Interviewer: A phenylalanine on a strand sits amid the site on our target, a cyclic nucleotide-binding domain-containing protein from Prevotella.

The target reads: MLQIYNKLLELPLFLGIDRADLAQIVDKTRFGFLKLEPNQTLVEENQKCQLLYFLMSGQMIAQTHSDNRRYSIIEQFHAPNIIQAEHFFGFSQRYTKTFTARTDCSLLSLDKNEVLRLASQHLIFQLNLLGTLATGSQRGSRILWHNEPTTLREQFVRFVVQRCMRPAGEKTINIRMKDLAAELHAPRLNISSLLNSLQADNLLTLSRGRIVIPALEKLIQE

The starting nanobody, numbered sequentially rather than by an antibody scheme, reads: QLQLVESGGGLVQAGGSLRLSCTASGRTSIMGWFRQGPGKEREFVARILSILDLIYYADSVKGRFTISRDNAKNTLYLQMNSLKSEDTAVYYCAAPGERFRLSEDDYDSWGKGTRVTVSS

The two are predicted to dock like this:
């Protein structure tokens, strides 16, 4: 029992819940448990959000396609974490990313009834959920008021950052040079020159239709 | 539906030992042992929640029984030591459904059972 309390307290939404509430949660809440092997898919883009998943251990990748499906971005996703809580509610309750295990993964899940019951019965869980949603909304709002980038490098960095769950870690961008040029409103030659320069500085690696940024935070700081 | 097959039951003298096995047709995050003695209700014996490395025993078997699992073989074991006549029962392997409470037994897949008889 004590080990389960520590495991729950590591997870988003459960952080800061006191022992009395935690004991009640463990006693009365129906959890799902799931193990995934490498390369197994948890959820896919546009799949209905029927369960709220928590990643307790392991590493996953998250892939998002553009609306026209001409490019995609792959990000790393590490435990402890929660799978798109903001898409569990609202008008569009569908995942926008495909999550696939990269290592052995252990996950915990709650259905909607259990999430609603926890939020109604446990104030800290409710406040954590509201805080998660509010923080996401605040990040989205700030983008509208940022100054326009003045260089192509700034445009490229902004393009990547705005499409990522967090502004750090390894990112893989599957995009053709013509499509990147269209997105940045710049000539292909200028894009190619920029990317080759960044590769020479070891900030990214180029291959056919693919850009790998090993540490986005380093690209941002330059 | 998960298929569960028990084996290893038999006749044993009081104070003796016996090891039960249960092979599952697929993966599950929790497996447990239950038993039903003559004229009694089915009762919990032991369970293992492998995803969290948690093991639970009924008070009546603590210190005498040991539950374990071989993940490679999808096999659950129950090592029963210091057996008493009260341990005479049909022993069942069970697994819960997709969703369950951690402190309660919500089991919906059951084996056919294996008989253990402890003679005095």
């Amino acid at each position: 029992m004590l080990q389960i309390y520590n495991k729950l307290l590591e997870l988003p939404l459960f952080l800061g819940i006191d022992r009395a509430d935690l004991a009640q949660i463990v006693d009365k809440t129906r959890f799902g448990f799931l193990k995934l092997e490498p390369n197994q898919t948890l959820v896919e883009e546009n799949q209905k959000c029927q369960l709220l998943y928590f990643l307790m251990s392991g590493q996953m990748i998250a892939q998002t396609h553009s609306d026209n499906r001409r490019y995609s971005i792959i990000e790393q996703f590490h435990a402890p974490n929660i799978i798109q809580a903001e898409h569990f509610f609202g008008f569009s309750q569908r995942y926008t990313k495909t999550f696939t295990a990269r290592t052995d993964c252990s996950l915990l899940s709650l259905d909607k009834n259990e999430v609603l019951r926890l939020a109604s019965q446990h104030l800290i869980f409710q406040l954590n959920l509201l805080g998660t949603l509010a923080t996401g909304s605040q990040r989205g709002s700030r983008i509208l008021w940022h100054n326009e980038p003045t260089t192509l490098r700034e445009q490229f960095v902004r393009f990547v950052v705005q499409r990522c769950m967090r502004p750090a870690g390894e990112k893989t961008i599957n995009i053709r040079m013509k499509d990147l040029a269209a997105e940045l409103h710049a000539p292909r030659l200028n894009i190619s020159s920029l990317l080759n320069s960044l590769q020479a500085d070891n900030l990214l690696t180029l291959s056919r239709g693919r850009i790998v940024i090993p540490a986005l935070e380093k690209l941002i700081q330059e | 539906q998960l298929q569960l097959v028990e084996s290893g039951g038999g006749l044993v003298q009081a104070g003796g030992s016996l090891r039960l096995s249960c092979t599952a047709s697929g993966r599950t995050s929790i497996m447990g042992w239950f038993r039903q003695g003559p004229g009694k209700e089915r009762e919990f014996v032991a369970r293992i929640l492998s995803i969290l490395d948690l093991i639970y025993y009924a008070d009546s078997v603590k210190g005498r029984f040991t539950i374990s699992r071989d993940n490679a073989k999808n096999t659950l074991y129950l090592q029963m030591n210091s057996l008493k006549s009260e341990d005479t029962a049909v022993y069942y392997c069970a697994a819960p459904g997709e969703r369950f409470r951690l402190s309660e037994d919500d089991y919906d897949s059951w084996g056919k059972g294996t008989r253990v008889t402890v003679s005095s």

How do they meet?

Designer: That residue, the target's Phe33, touches the binder's Ile51, Leu52, Phe100 and Leu102. All structures here are predictions, and effects on binding are computed from their interfaces, not measured. Each round is compared with the reference, the best design so far.

Interviewer: What does glutamate in place of the binder's Arg99 do?

Designer: Predicted affinity falls sharply. Arginine hydrogen-bonds to the target's Arg30 backbone and Ser109, and forms a salt bridge with Asp111. The variant has no reliable placement, perhaps because Asp111 repels the new negative charge.

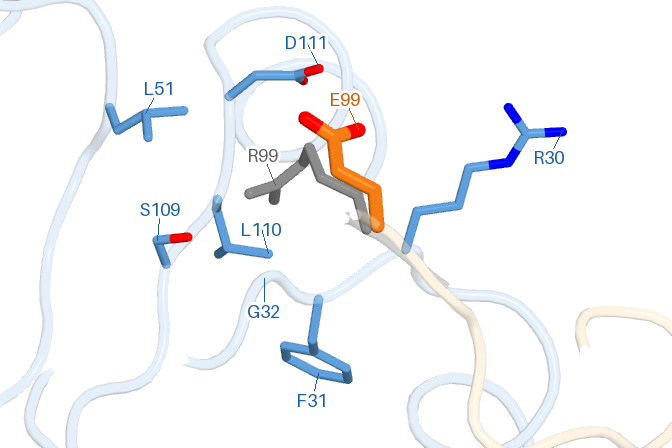
Glutamate (orange) in place of Arg99 (gray), with target residues including Arg30, Ser109 and Asp111 in blue. Only one of the repeated predictions is pictured each time, with dashes for its possible hydrogen bonds; a bond that most other predictions lack is treated as absent in the text.

Interviewer: And glycine in place of the binder's Glu98?

Designer: That is expected to hurt. Glutamate only grazes the target's Phe31, Gly32 and Phe33, so contacts hardly explain why the modelled complex becomes uncertain. Glycine may loosen the loop.

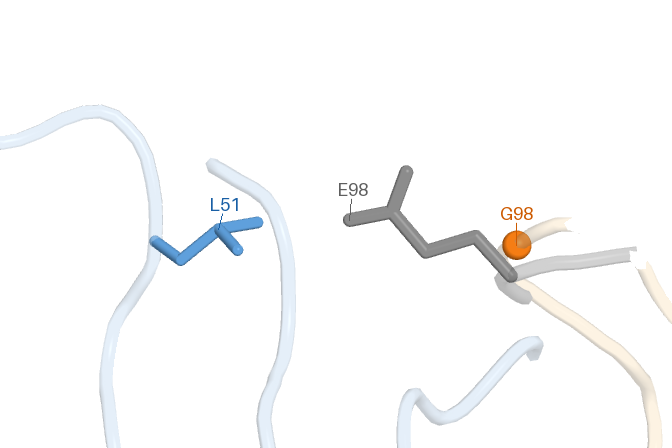
Glycine in place of Glu98, with the target's Leu51.

Interviewer: What about threonine in place of Arg101 together with tyrosine in place of Leu102?

Designer: The pair is predicted to weaken binding greatly. The binder's Arg101 lies against the target's Asp27, Lys28 and Arg30, while its Leu102 nestles among the target's Ile4, Val26, Phe31 and Phe33. No trustworthy arrangement emerges for the variant, and either edit could be responsible.

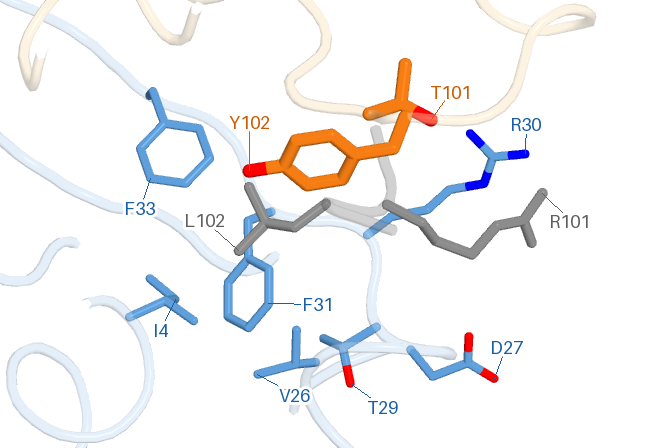
Threonine in place of Arg101 and tyrosine in place of Leu102, overlaid on the earlier pose beside the target's Ile4, Asp27 and Phe33.

Interviewer: How does leucine in place of Arg99 fare?

Designer: Predicted affinity holds about level, so the reference stays. Leucine gives up arginine's polar bonds but rests against the target's Arg30, Phe31 and Asp111. The binder's Arg101 gains a hydrogen bond to the target's Lys28 backbone, while its Leu102 leaves the target's Phe31. Apparently nonpolar packing can stand in for charge here.

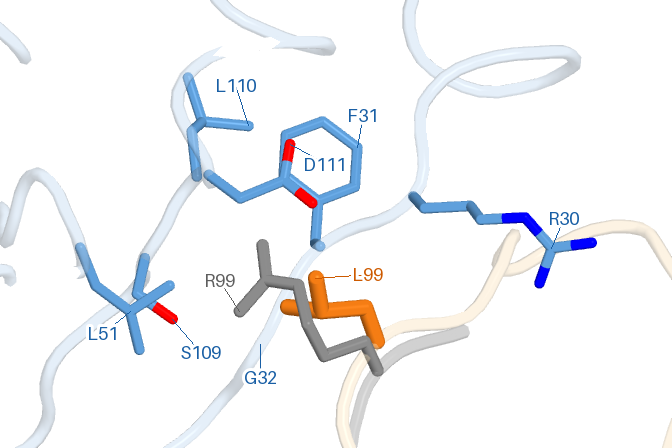
Leucine in place of Arg99, with the target's Arg30, Phe31 and Asp111.

Interviewer: And glutamine in place of Arg101?

Designer: It is expected to hurt badly, leaving the binder's position unresolved. Glutamine removes a positive charge near the target's Arg30, but arginine's long reach along the target's Asp27 and Lys28 seems to matter more.

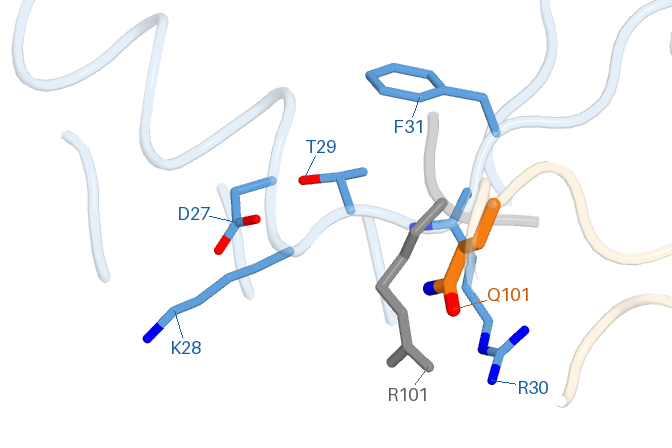
Glutamine in place of Arg101, overlaid on the earlier pose beside the target's Asp27, Lys28 and Arg30.

Interviewer: What happens with phenylalanine in place of Glu98?

Designer: Predicted affinity falls steeply. Glutamate's light contacts give way to an uncertain complex and offer little explanation. Since glycine also loses, glutamate may support the loop's shape.

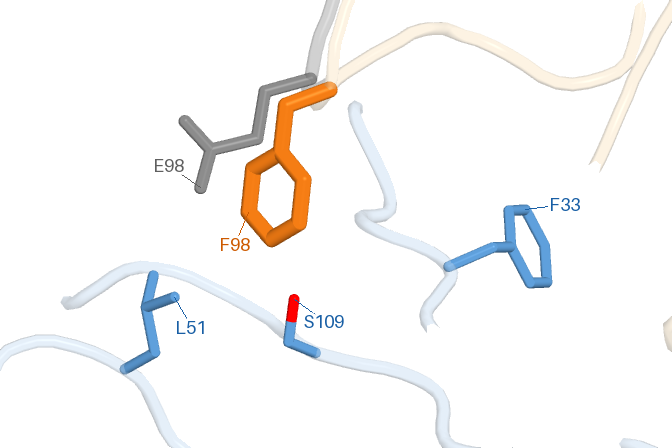
Phenylalanine in place of Glu98, with the target's Phe33, Leu51 and Ser109.

Interviewer: And tryptophan in place of the binder's Leu54?

Designer: Predicted binding is about unchanged, and the edit is not kept. Leucine touches the target's Gln3 and Ile4, whereas tryptophan leans on Met1. The binder's Ile51 also loses the target's Ser106. Extra bulk seems merely to shift the contact.

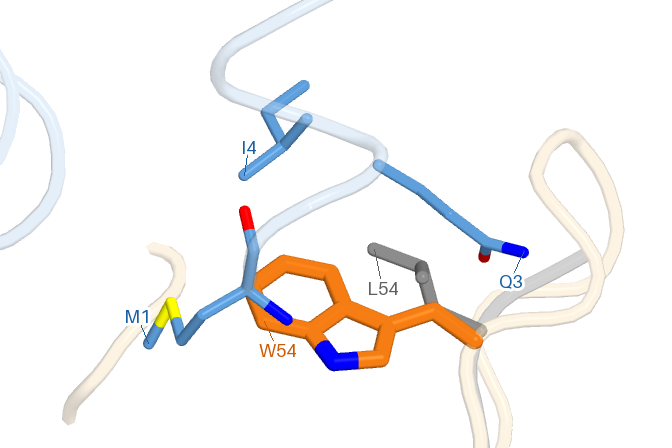
Tryptophan in place of Leu54, with the target's Met1, Gln3 and Ile4.

Interviewer: What about aspartate in place of Leu102?

Designer: This is predicted to weaken binding severely, with no dependable fit. Leucine occupies the target's greasy patch of Ile4, Val26, Phe31 and Phe33, where burying a charge would probably be costly.

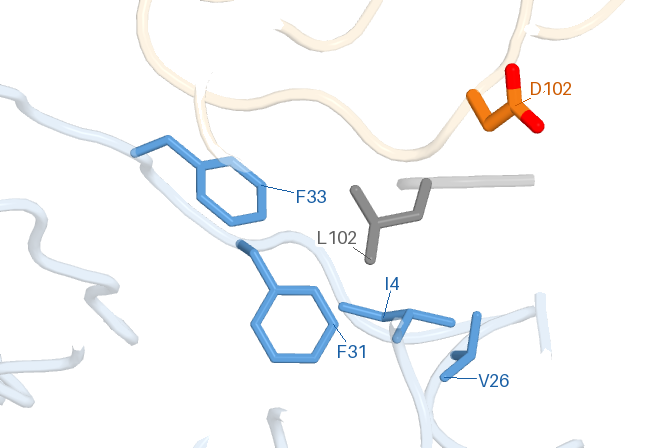
Aspartate in place of Leu102, overlaid on the earlier pose among the target's Ile4, Val26, Phe31 and Phe33.

Interviewer: And leucine in place of Ile51, plus tyrosine in place of Leu102?

Designer: Together they are expected to hurt greatly. The binder's Ile51 touches the target's Phe33, Lys35, Met56 and Ser106, but the variant cannot be placed with confidence. Both losing pairs contain Tyr102, which suggests crowding of the greasy patch, though neither isolates it.

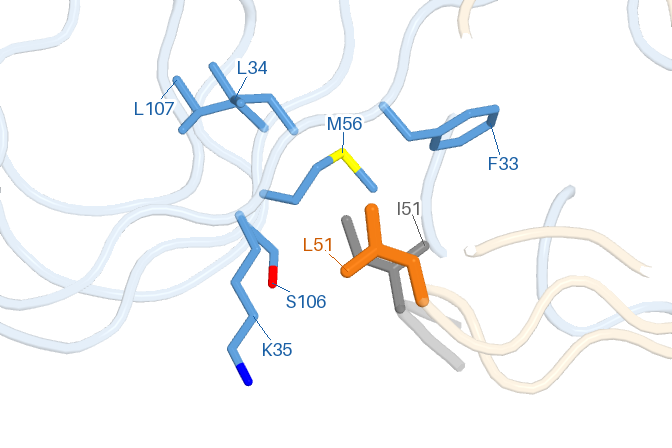
Leucine in place of Ile51, with the target's Phe33, Lys35, Met56 and Ser106.

Interviewer: How about valine in place of Ile51?

Designer: Predicted affinity rises, and this becomes the reference. Valine loses the target's Met56, keeps Phe33, Lys35 and Ser106, and hydrogen-bonds to Ser106 through its backbone. The binder's Ser50 adds a backbone hydrogen bond to the target's Lys35. The smaller side chain may let this loop settle against the strands.

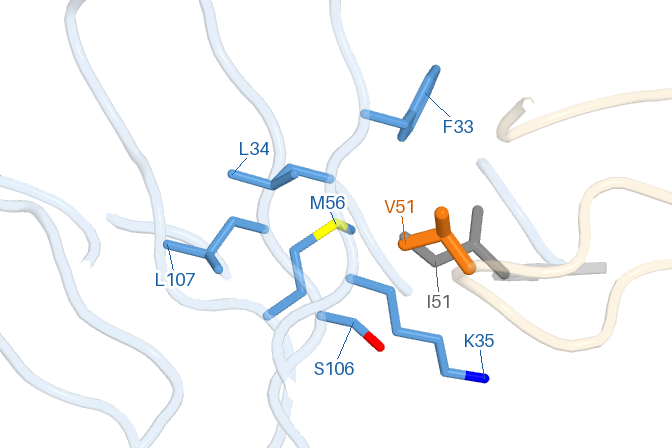
Valine in place of Ile51, with the target's Phe33, Lys35 and Ser106.

Interviewer: On that reference, what does tyrosine in place of Arg99 do?

Designer: It brings a large fall in predicted affinity. Here arginine touches the target's Phe31 and Leu110 and hydrogen-bonds to Ser109, while tyrosine yields no convincing complex. Given that leucine is tolerated, the rigid ring is a likelier problem than the missing charge.

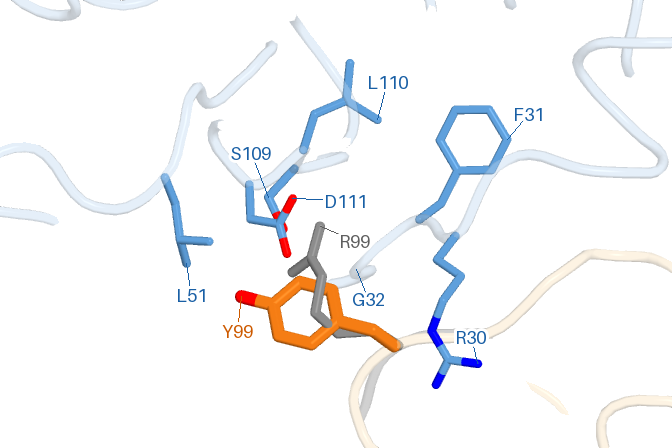
Tyrosine in place of Arg99, with the target's Phe31, Ser109 and Leu110.

Interviewer: And tyrosine in place of the binder's Val51?

Designer: Binding is predicted to weaken sharply. Valine's fit against the target's Phe33, Lys35 and Ser106 has no reliable counterpart in the variant. There is probably too little room for the ring.

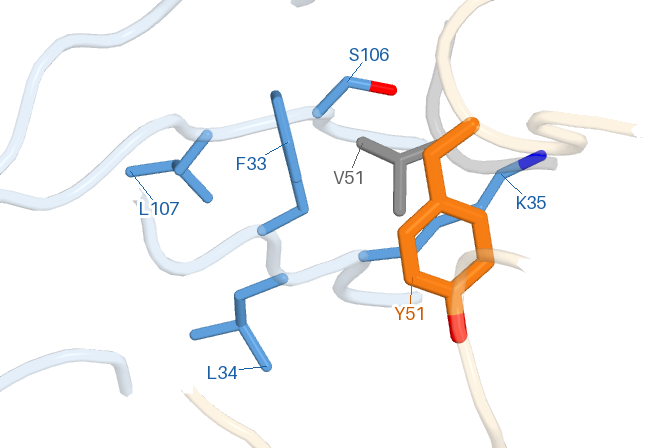
Tyrosine in place of Val51, with the target's Phe33, Lys35 and Ser106.

Interviewer: What about aspartate in place of Leu54?

Designer: That edit is expected to help, and it joins Val51 in the reference. Where leucine simply touches the target's Gln3 and Ile4, aspartate hydrogen-bonds to their backbone and contacts Leu2 and Gln3. The first turn of a helix exposes amide groups, so the carboxylate plausibly caps it. Among other shifts, the binder's Tyr56 moves from the target's Met1 to Leu2, and the binder's Leu102 loses packing with the target's Val26 and Phe31.

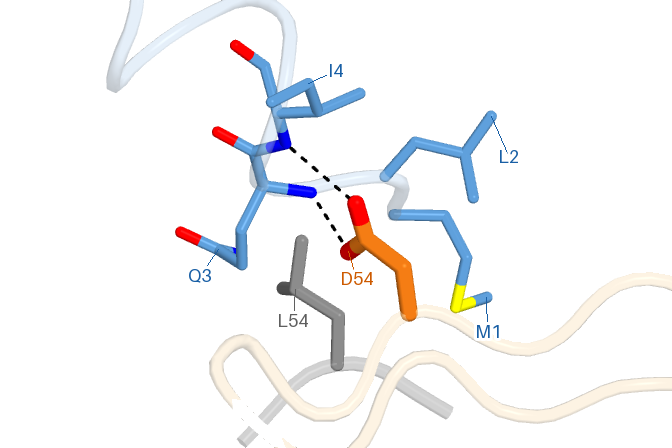
Aspartate in place of Leu54, with the target's Leu2, Gln3 and Ile4.

Interviewer: And lysine in place of that Asp54?

Designer: Predicted affinity falls a long way, so aspartate stays. Lysine touches the target's Met1 and Gln3 but loses the backbone hydrogen bonds. It cannot accept them, and a helix's starting end disfavors positive charge, which fits the capping explanation.

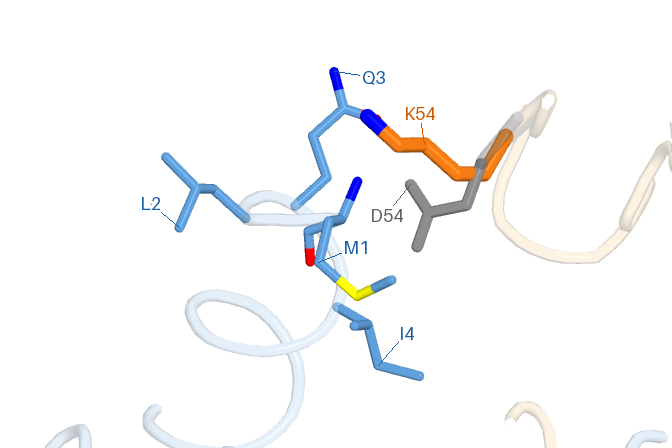
Lysine in place of Asp54, with the target's Met1, Gln3 and Ile4.

Interviewer: What of leucine in place of the binder's Ile30, with isoleucine in place of Val51?

Designer: The pair is predicted to strengthen binding and becomes the reference. Position 30 makes no lasting target contact either way. Valine by now touches just the target's Phe33 and Lys35, and isoleucine adds Leu34 and Ser106. The binder's Arg101 gains the target's Asp27 and Thr29 but loses its bond to Lys28, and the binder's Arg99 loses its salt bridge. Neither edit can take sole credit. Since valine wins the earlier comparison, the preference at 51 may depend on its surroundings.

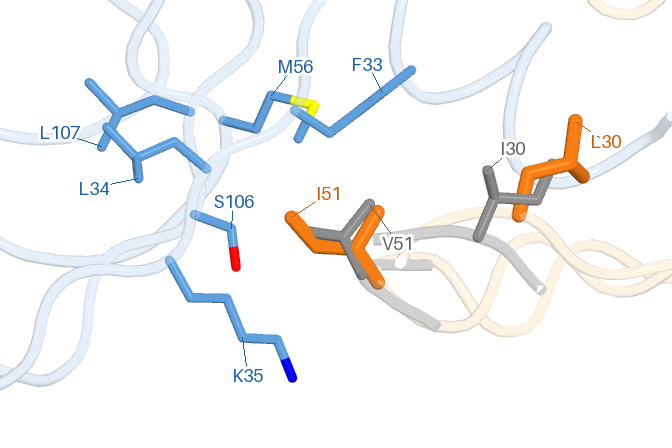
Isoleucine in place of Val51 and leucine in place of Ile30, with the target's Phe33, Leu34, Lys35 and Ser106.

Interviewer: Which design ranks highest overall?

Designer: This reference, with predicted binding far stronger than the start's. It differs by Leu30 and Asp54, with isoleucine back at 51.

Its sequence is: QLQLVESGGGLVQAGGSLRLSCTASGRTSLMGWFRQGPGKEREFVARILSILDDIYYADSVKGRFTISRDNAKNTLYLQMNSLKSEDTAVYYCAAPGERFRLSEDDYDSWGKGTRVTVSS

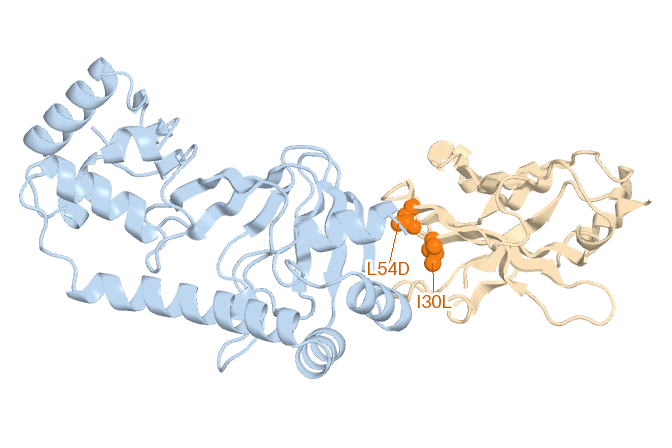
The whole final complex, with the target pale blue, the binder pale orange and side chains that differ from the start as orange spheres.

Interviewer: So what does this target want from a binder?

Designer: The predictions favor aspartate at binder position 54, accepting hydrogen bonds at the start of the target's helix, and valine or isoleucine at 51, against the target's Phe33 and Lys35. They favor keeping leucine at 102 beside the target's Ile4 and Val26, arginine at 101 along the target's Asp27 to Arg30, and glutamate at 98. Position 99 takes arginine or leucine.

The modelled interface also rests on binder residues never varied: Leu52 against the target's Ile4, Lys7 and Met56, Phe100 pairing backbones with the target's Phe31, and Asp106 forming a salt bridge with the target's Arg30.

On the binder, the predictions disfavor negative charge at 99 or 102, lysine at 54, glutamine at 101, glycine or phenylalanine at 98, and tyrosine at 51, 99 and possibly 102.